# Designing a nanobody against a bacterial DNA repair methyltransferase

The target was a bacterial methylated-DNA--[protein]-cysteine S-methyltransferase, possibly a single domain of it, from a family known for repairing alkylated DNA.

Target sequence: MTAFSERVYNCVRRVPRGRIINYGSVAALVGEPRAARGVGYALSHLPPGTDVPWWRVVNRRGAISTSRFNGLAQRQRAILESEGVEFDAEGEASWERFGWDPHA

The site of interest comprised the target's helical residues Trp55, Arg75, Ala78, Ile79, Glu81, Ser82, Glu83 and Arg97, together with its loop residues Arg17, Gly49, Gly84, Val85, Glu86 and Ala89.

Starting nanobody (VHH): EVQVVESGGGLVQPGGSLRLSCAASGFSSSYRIFNMAWYRQAPGNQHERVAIIYDDGSTLYRDSVKGRFTISRDNAKNTGYLQMNSLKSEDTAVYYCATFLQSIRNPSDVTKYWGQGTQVTVSS

Modelled complex:
């Protein structure tokens, strides 16, 4: 296990139900502002049944990153919708309505 | 196999009340109802979330229905409810239940199931 991945997991655990954050913001919060791809990598290695709420991390547009396996994107969307997040016709959630402010 | 069935819609006068029900069935004991939500859509408008009830019993409401609508659930019956009081013409819509099923062994495995919708019409 790496120190960076543990910082990512601990940061993401702070995101409340019904709130979202983007990969770059997680990277900045853990002290590695240029490591957004590393955030994605760390989250992709989480085991099934993890307590880390990885589904709350989306791209800068507030959209779920498209994957070749649409079932994964559909599952992430279903969890976020169950937490009260709404997506527009473009598949984007409003940062104003749903973005998490860790400094508030 | 998984079925979500709404009931309780109808025609009602302004100021009246209706109680919507949402019954989920057809899933194995390896799944549980995680969260339940009510959405509505009026002609020409976007789909909007009305209320959500979480597995811990906490709730969230759209501002326009707060104080008038109450969401609840009976976990033993796999059924959710939306009690709608002080109904207004602007509440006229098709109401949809969204039931979120979660795998007990893999909590991030959540699937959304919709009912077919139930019409609520508030009119003199």
């Amino acid at each position: 296990m790496t120190a960076f991945s543990e910082r990512v997991y601990n940061c993401v655990r702070r995101v409340p139900r019904g709130r979202i954050i983007n990969y770059g913001s997680v990277a900045a919060l853990v002290g590695e502002p240029r490591a957004a791809r590393g955030v994605g990598y760390a989250l992709s290695h989480l085991p099934p049944g993890t307590d880390v709420p990885w589904w709350r991390v989306v791209n800068r547009r507030g959209a779920i990153s498209t994957s070749r396996f649409n079932g994964l994107a559909q599952r992430q969307r279903a969890i976020l919708e169950s937490e009260g997040v709404e997506f527009d016709a473009e598949g984007e959630a409003s940062w104003e309505r749903f973005g998490w402010d860790p400094h508030a | 196999e998984v079925q979500v069935v709404e009931s309780g819609g109808g025609l009602v006068q302004p100021g009246g009340s209706l109680r919507l029900s949402c019954a989920a069935s057809g899933f194995s004991s390896s799944y549980r109802i995680f969260n339940m939500a009510w959405y509505r859509q009026a002609p020409g408008n976007q789909h909007e979330r009305v209320a959500i009830i979480y597995d811990d019993g906490s709730t969230l409401y759209r501002d326009s229905v707060k104080g008038r609508f109450t969401i609840s659930r009976d976990n033993a019956k796999n059924t959710g409810y939306l009690q709608m009081n002080s109904l207004k013409s602007e509440d006229t819509a098709v109401y949809y239940c969204a039931t979120f099923l979660q795998s007990i062994r893999n909590p991030s495995d959540v699937t959304k199931y919709w009912g077919q919708g139930t019409q609520v019409t508030v009119s003199s």

All structures and binding outcomes were computed, and none was measured. Numbering runs sequentially along each chain, without an antibody scheme. Every substitution was made in the binder, whose variable loops are called CDR1, CDR2 and CDR3. Each variant was built from and compared with the parent, meaning the best design so far. The first parent was the starting nanobody, which could not be placed reliably on the target.

## p.Phe34Leu and p.Asn106Met

Upon p.Phe34Leu and p.Asn106Met, the complex was predicted to form less readily. CDR1 lost an aromatic ring, and CDR3 exchanged a polar amide for a flexible hydrophobic chain. Neither parent nor variant had a dependable pose, so contacts could not explain the result. The parent was kept.

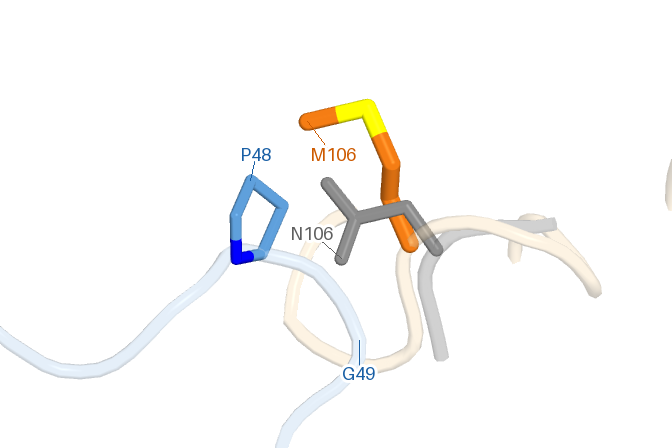
Binder p.Asn106Met near target Pro48 and Gly49, with the old side chain gray, the new one orange and target residues blue. Dashes in these pictures mark polar contacts in a single prediction; some don't hold up in repeat predictions, and the text doesn't count them.

## p.Ser108Phe, p.Val110Trp and p.Lys112Phe

The modelled interaction of the p.Ser108Phe, p.Val110Trp and p.Lys112Phe variant lost strength against the parent. CDR3 gained bulky aromatics and gave up a positive charge. The extra hydrophobic surface brought no settled pose, and the variant was dropped.

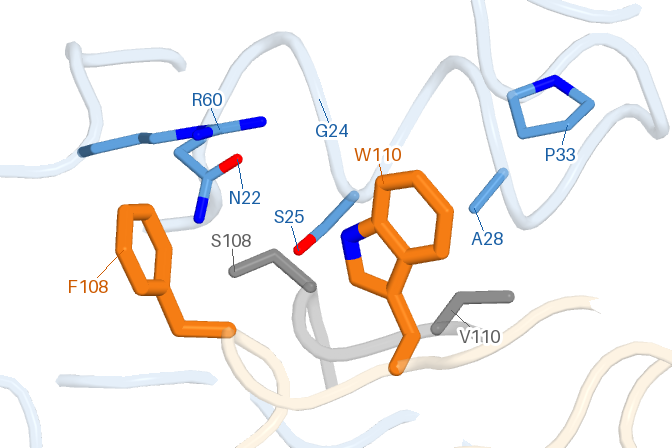
Binder p.Val110Trp and p.Ser108Phe near target Asn22, Ser25 and Arg60, with the parent laid onto the new pose.

## p.Asp109Trp and p.Val110Gln

The predicted affinity conferred by p.Asp109Trp and p.Val110Gln trailed that of the parent. In CDR3, an acid became a large indole while its hydrophobic neighbour turned polar. Placement stayed uncertain, and neither substitution was retained.

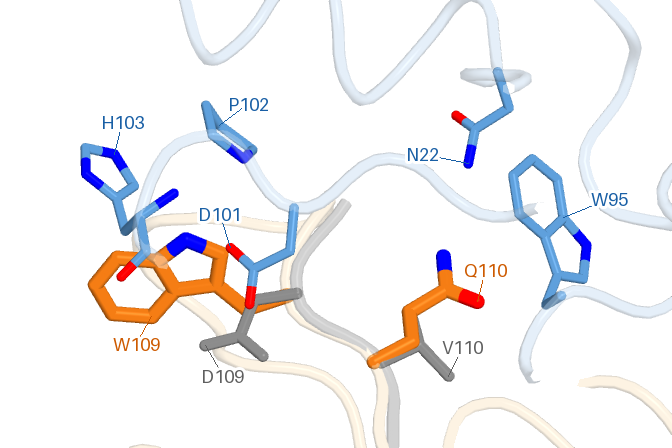
Binder p.Asp109Trp and p.Val110Gln near target Asn22, Trp95 and His103, with the parent laid onto the new pose.

## p.Phe34Ile, p.Phe100Ile and p.Asn106Phe

The bottom line on p.Phe34Ile, p.Phe100Ile and p.Asn106Phe was poorer predicted binding. Branched aliphatic chains replaced rings in CDR1 and CDR3, and a new ring appeared further along CDR3. No trustworthy contacts showed which change mattered, and the parent stood.

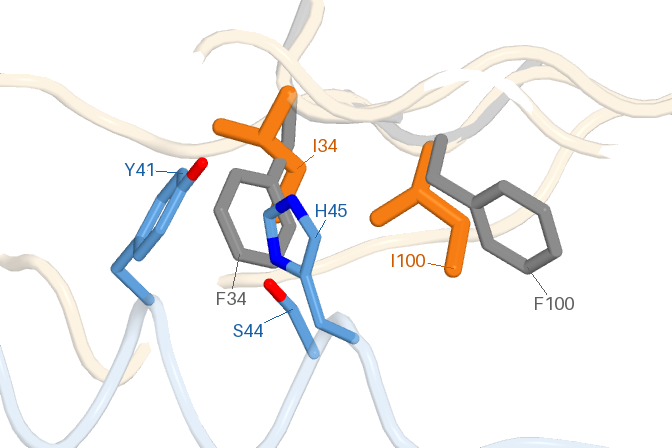
Binder p.Phe100Ile and p.Phe34Ile near target Tyr41, Ser44 and His45, with the parent laid onto the new pose.

## p.Phe100Leu and p.Asp109Phe

With p.Phe100Leu and p.Asp109Phe, the complex was expected to form less readily. The pair effectively moved a phenyl ring along CDR3 at the expense of a negative charge. The binding geometry remained unresolved, and both were discarded.

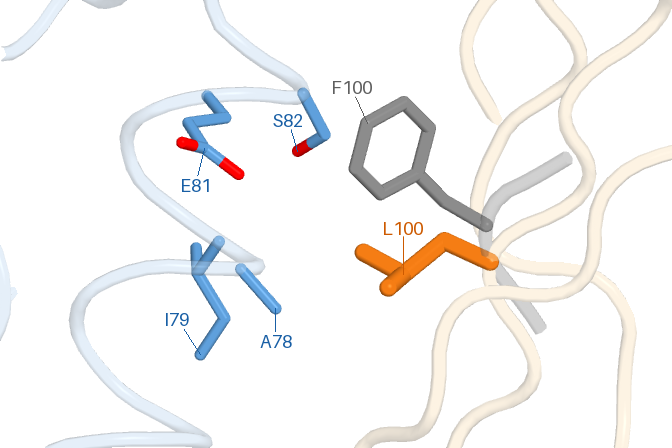
Binder p.Phe100Leu with target Ala78, Ile79, Glu81 and Ser82.

## p.Tyr54Phe and p.Ser108Asn

The p.Tyr54Phe and p.Ser108Asn variant made a weaker computed interaction than the parent. A CDR2 ring lost its hydroxyl, and a small CDR3 side chain grew into an amide. Without a credible pose, neither could be singled out, and the parent was unchanged.

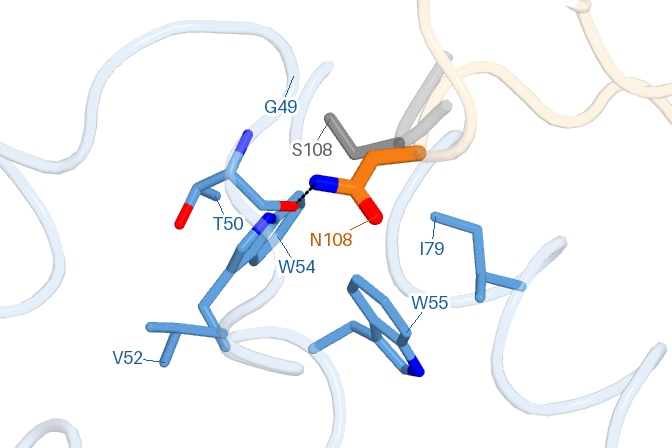
Binder p.Ser108Asn with target Gly49, Val52, Trp55 and Ile79.

## p.Phe34Pro, p.Phe100Tyr and p.Ser108Asn

The modelled affinity with p.Phe34Pro, p.Phe100Tyr and p.Ser108Asn fell short of the parent's. Proline restricts the backbone and may have altered CDR1, but both CDR3 changes came with it and the pose was doubtful. None was carried forward.

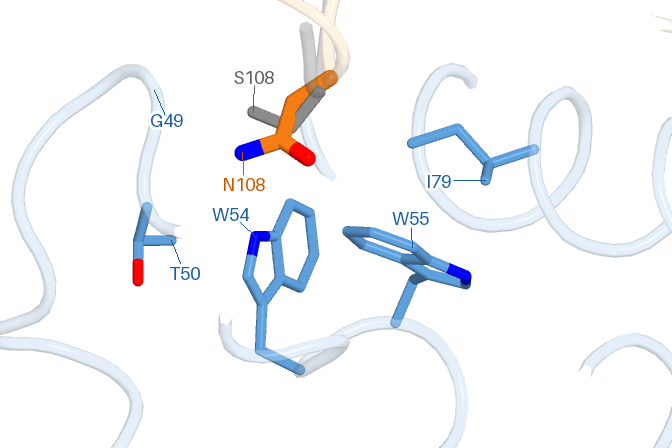
Binder p.Ser108Asn with target Gly49, Thr50, Trp54, Trp55 and Ile79.

## p.Phe100Tyr and p.Ser108Asp

For p.Phe100Tyr and p.Ser108Asp, the prediction came down to poorer binding. CDR3 acquired a hydroxyl and a carboxylate, groups that generally need polar partners when buried. The model was too uncertain to identify any, and the variant was set aside.

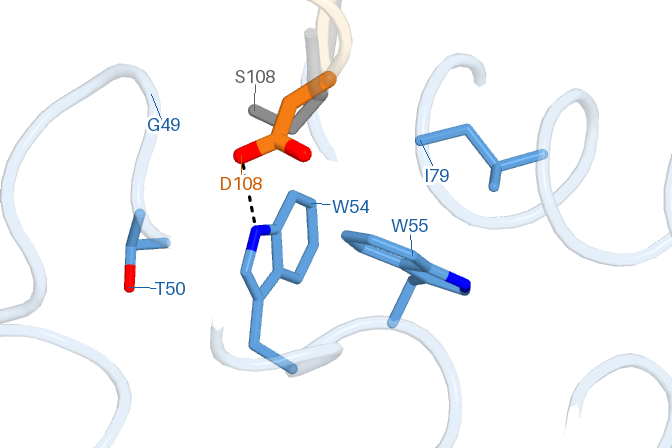
Binder p.Ser108Asp with target Gly49, Trp54, Trp55 and Ile79.

## p.Tyr54Met and p.Val110Trp

Upon p.Tyr54Met and p.Val110Trp, the modelled complex formed less readily. CDR2 traded a rigid ring for a flexible thioether, while a compact CDR3 residue became much larger. No firm contacts accounted for the loss, and the parent remained.

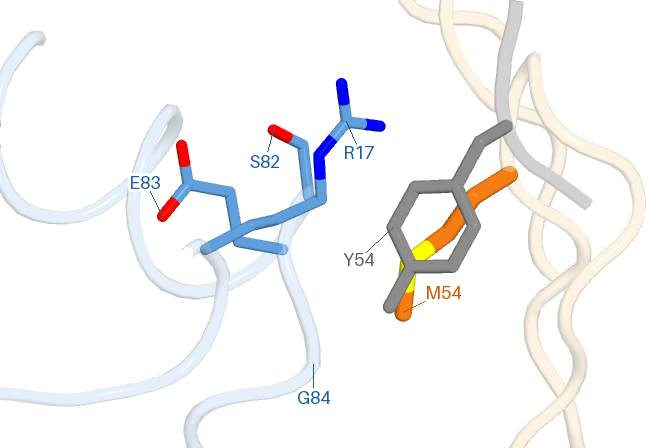
Binder p.Tyr54Met with target Arg17, Ser82, Glu83 and Gly84.

## p.Phe100Leu, p.Pro107Gln and p.Asp109Gln

The interaction made by the p.Phe100Leu, p.Pro107Gln and p.Asp109Gln variant was predicted to lose strength. CDR3 gave up a ring, a backbone constraint and a charge together. Its position on the target was still unclear, and the set was rejected.

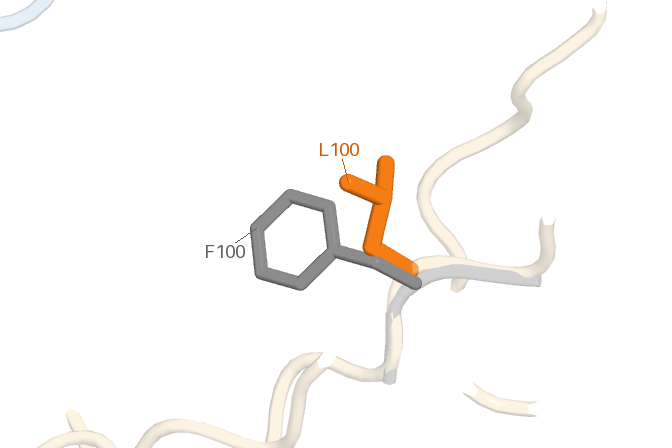
Binder p.Phe100Leu, with the parent laid onto the new pose and no target residue near enough to draw.

## p.Tyr54Leu, p.Phe100Ser and p.Val110Tyr

The computed affinity conferred by p.Tyr54Leu, p.Phe100Ser and p.Val110Tyr trailed the parent's. Aromatic bulk left position 54 in CDR2 and position 100 in CDR3 and arrived at position 110. No reliable interface emerged, and the parent was retained.

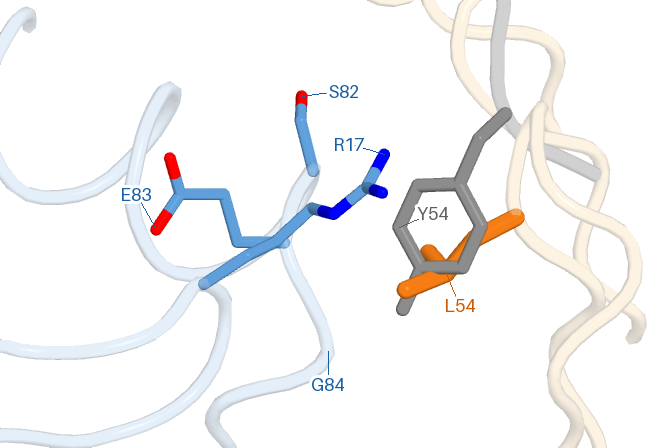
Binder p.Tyr54Leu with target Arg17, Ser82, Glu83 and Gly84.

## p.Tyr54Phe and p.Val110Ile

The bottom line on p.Tyr54Phe and p.Val110Ile was weaker expected binding. Both were conservative, removing a hydroxyl from CDR2 and adding a carbon to CDR3. The ambiguous pose offered no explanation, and the pair was dropped.

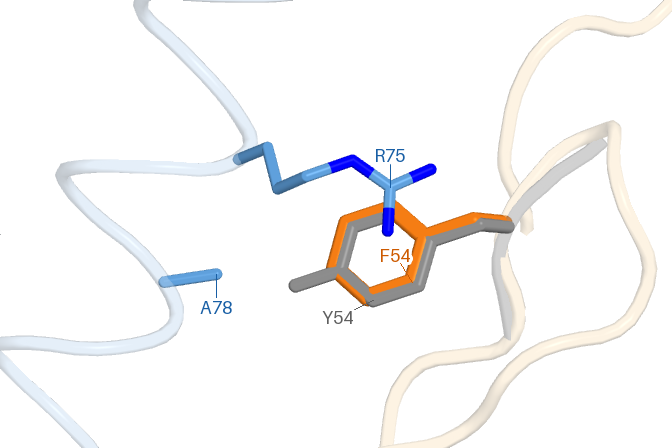
Binder p.Tyr54Phe near target Arg75 and Ala78, with the parent laid onto the new pose.

## p.Phe100Tyr, p.Arg105Tyr and p.Asn106Ser

After p.Phe100Tyr, p.Arg105Tyr and p.Asn106Ser, the complex was predicted to form less readily. CDR3 became richer in hydroxyls and lost a positive charge, but its contacts could not be assigned. The parent stayed in place.

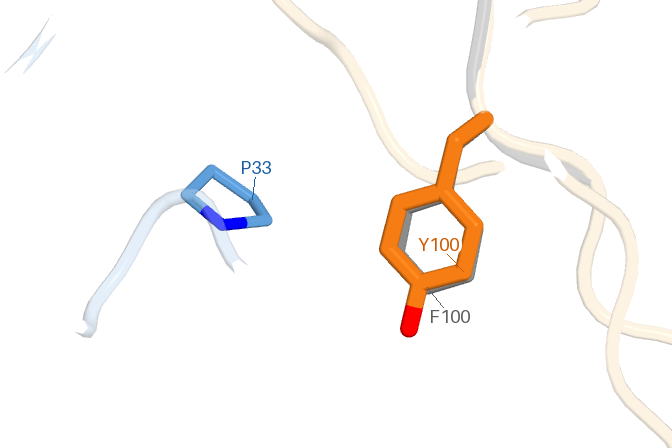
Binder p.Phe100Tyr near target Pro33, with the parent laid onto the new pose.

## p.Ser58Thr and p.Phe100Tyr

The modelled interaction of the p.Ser58Thr and p.Phe100Tyr variant weakened against the parent. Adding a methyl in CDR2 and a hydroxyl in CDR3 left the orientation undetermined. The starting nanobody remained the parent.

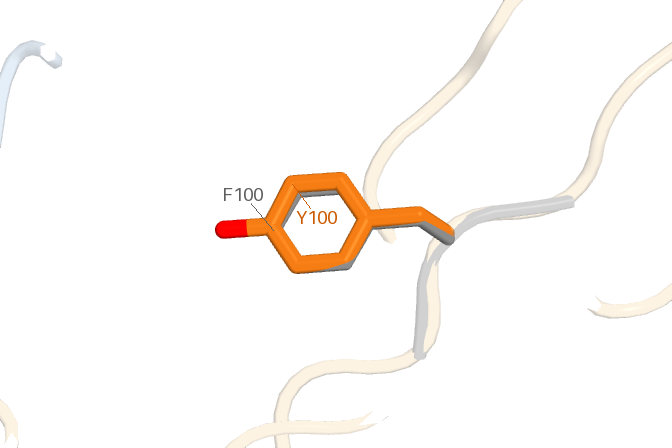
Binder p.Phe100Tyr, with the parent laid onto the new pose and no target residue within drawing range.

## p.Asn35Thr, p.Tyr54Phe and p.Thr111Tyr

The predicted affinity conferred by p.Asn35Thr, p.Tyr54Phe and p.Thr111Tyr far exceeded the parent's. Where the parent had no dependable contacts, this variant had a defined interface. In CDR1, Thr35 rested against target Ser82 and hydrogen-bonded to its backbone. In CDR2, Phe54 lay against target Arg17, Glu83 and Gly84. Tyr111, in CDR3, made no consistent contact.

Threonine carries a hydroxyl on a short, branched side chain, which plausibly suited a close approach to the target backbone. Phenylalanine offers a flat face to glycine and to the aliphatic parts of charged side chains. However, p.Tyr54Phe had also appeared in losing variants, and Tyr111 could have acted indirectly, so the credit belonged to the combination. All three passed into the new parent.

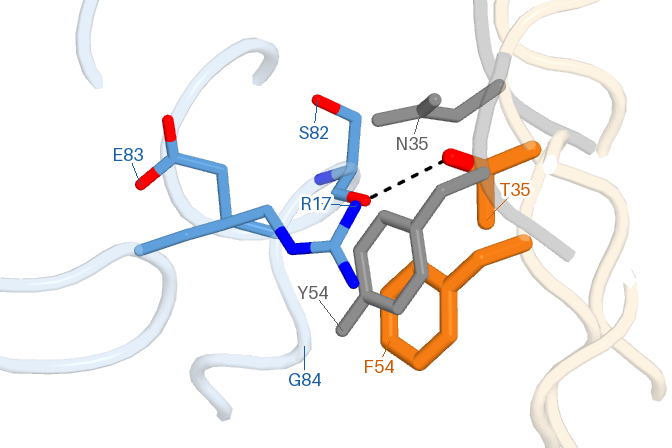
Binder p.Tyr54Phe and p.Asn35Thr with target Arg17, Ser82, Glu83 and Gly84.

## p.Thr35Ala and p.Ser108Asn

The verdict on p.Thr35Ala and p.Ser108Asn was far poorer predicted binding. In the parent, Thr35 had hydrogen-bonded to the backbone of target Ser82, and Ser108 of CDR3 had nestled against target Trp55. The variant could no longer be placed reliably.

Alanine has no hydroxyl for a side-chain hydrogen bond, and asparagine may have been too large or polar beside the target's indole. Either or both could have caused the loss. The parent kept Thr35 and Ser108.

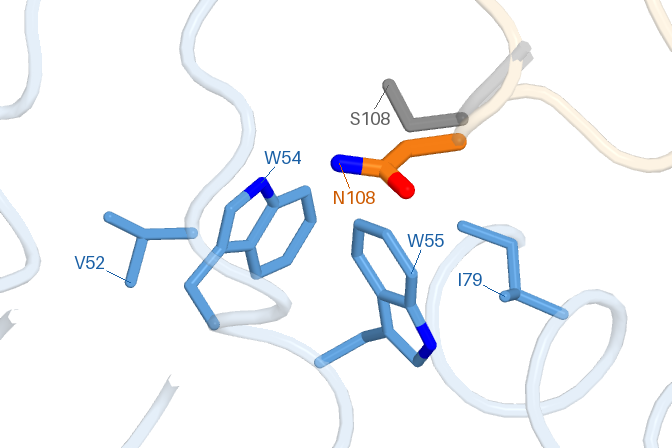
Binder p.Ser108Asn near target Val52, Trp54, Trp55 and Ile79, with the variant laid onto the parent's pose.

## p.Leu60Asn and p.Phe100Tyr

Upon p.Leu60Asn and p.Phe100Tyr, the complex was predicted to form more readily. In CDR3, Phe100 had leaned on target Glu81 and Ser82. Tyr100 preserved that packing, extended it to target Ala78 and hydrogen-bonded to Glu81. Position 60, in CDR2, had no persistent target contact as either leucine or asparagine.

Tyrosine keeps the ring while adding a hydrogen-bond donor, a plausible source of the gain, although p.Leu60Asn may have contributed. Earlier variants containing p.Phe100Tyr had all lost, suggesting that any benefit depended on the residues around it. Both substitutions were carried forward.

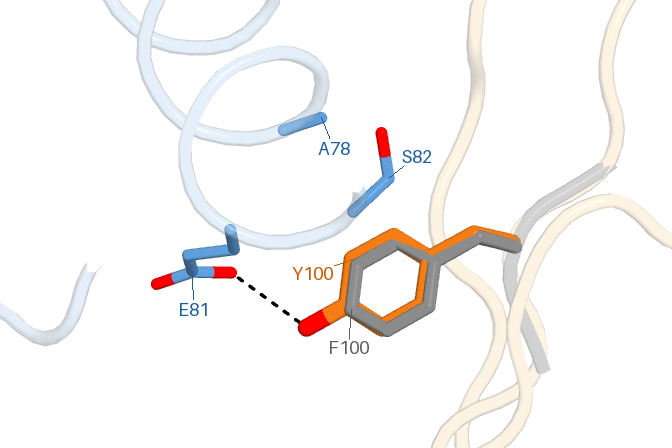
Binder p.Phe100Tyr with target Ala78, Glu81 and Ser82.

## The resulting design

The best design combined p.Asn35Thr, p.Tyr54Phe, p.Leu60Asn, p.Phe100Tyr and p.Thr111Tyr. Its predicted binding was far better than that of the starting nanobody, although confidence in the interface was only moderate.

Final sequence: EVQVVESGGGLVQPGGSLRLSCAASGFSSSYRIFTMAWYRQAPGNQHERVAIIFDDGSTNYRDSVKGRFTISRDNAKNTGYLQMNSLKSEDTAVYYCATYLQSIRNPSDVYKYWGQGTQVTVSS

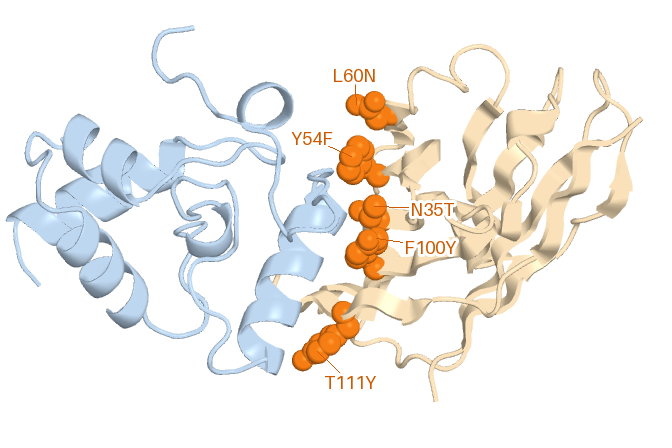
The whole final complex, with the target pale blue, the binder pale orange and side chains that differ from the start as orange spheres.

## What this target wants from a binder

The predictions favored a binder gathered around target Ala78 to Gly84. At the centre, target Ser82 met the binder's aromatic Phe34 and its short, hydrogen-bonding Thr35. The favored binder also had a phenyl ring at position 54, a ring with a donor for target Glu81 at position 100, compact hydrophobic Val110 against target Ala78 and Ile79, and small Ser108 against target Trp55.

Complementary charges, all present from the start, surrounded this core. Binder Asp55 and Asp56 formed salt bridges with target Arg17, binder Asp109 with target Arg75, and binder Lys112 with target Glu81. The binder's framework Arg49 paired with target Glu86 and hydrogen-bonded to the backbone of target Gly84, although it also lay near the like charge of target Arg97.

The predictions disfavored variants that removed the ring at binder position 34, 54 or 100, enlarged Ser108 or Val110, neutralized Asp109 or Lys112, or trimmed Thr35 to alanine. Each of these came with other substitutions, mostly in a parent of uncertain pose, so they are best treated as cautions. Overall, the models favored close packing with matched hydrogen bonds and charges over added hydrophobic bulk at the interface.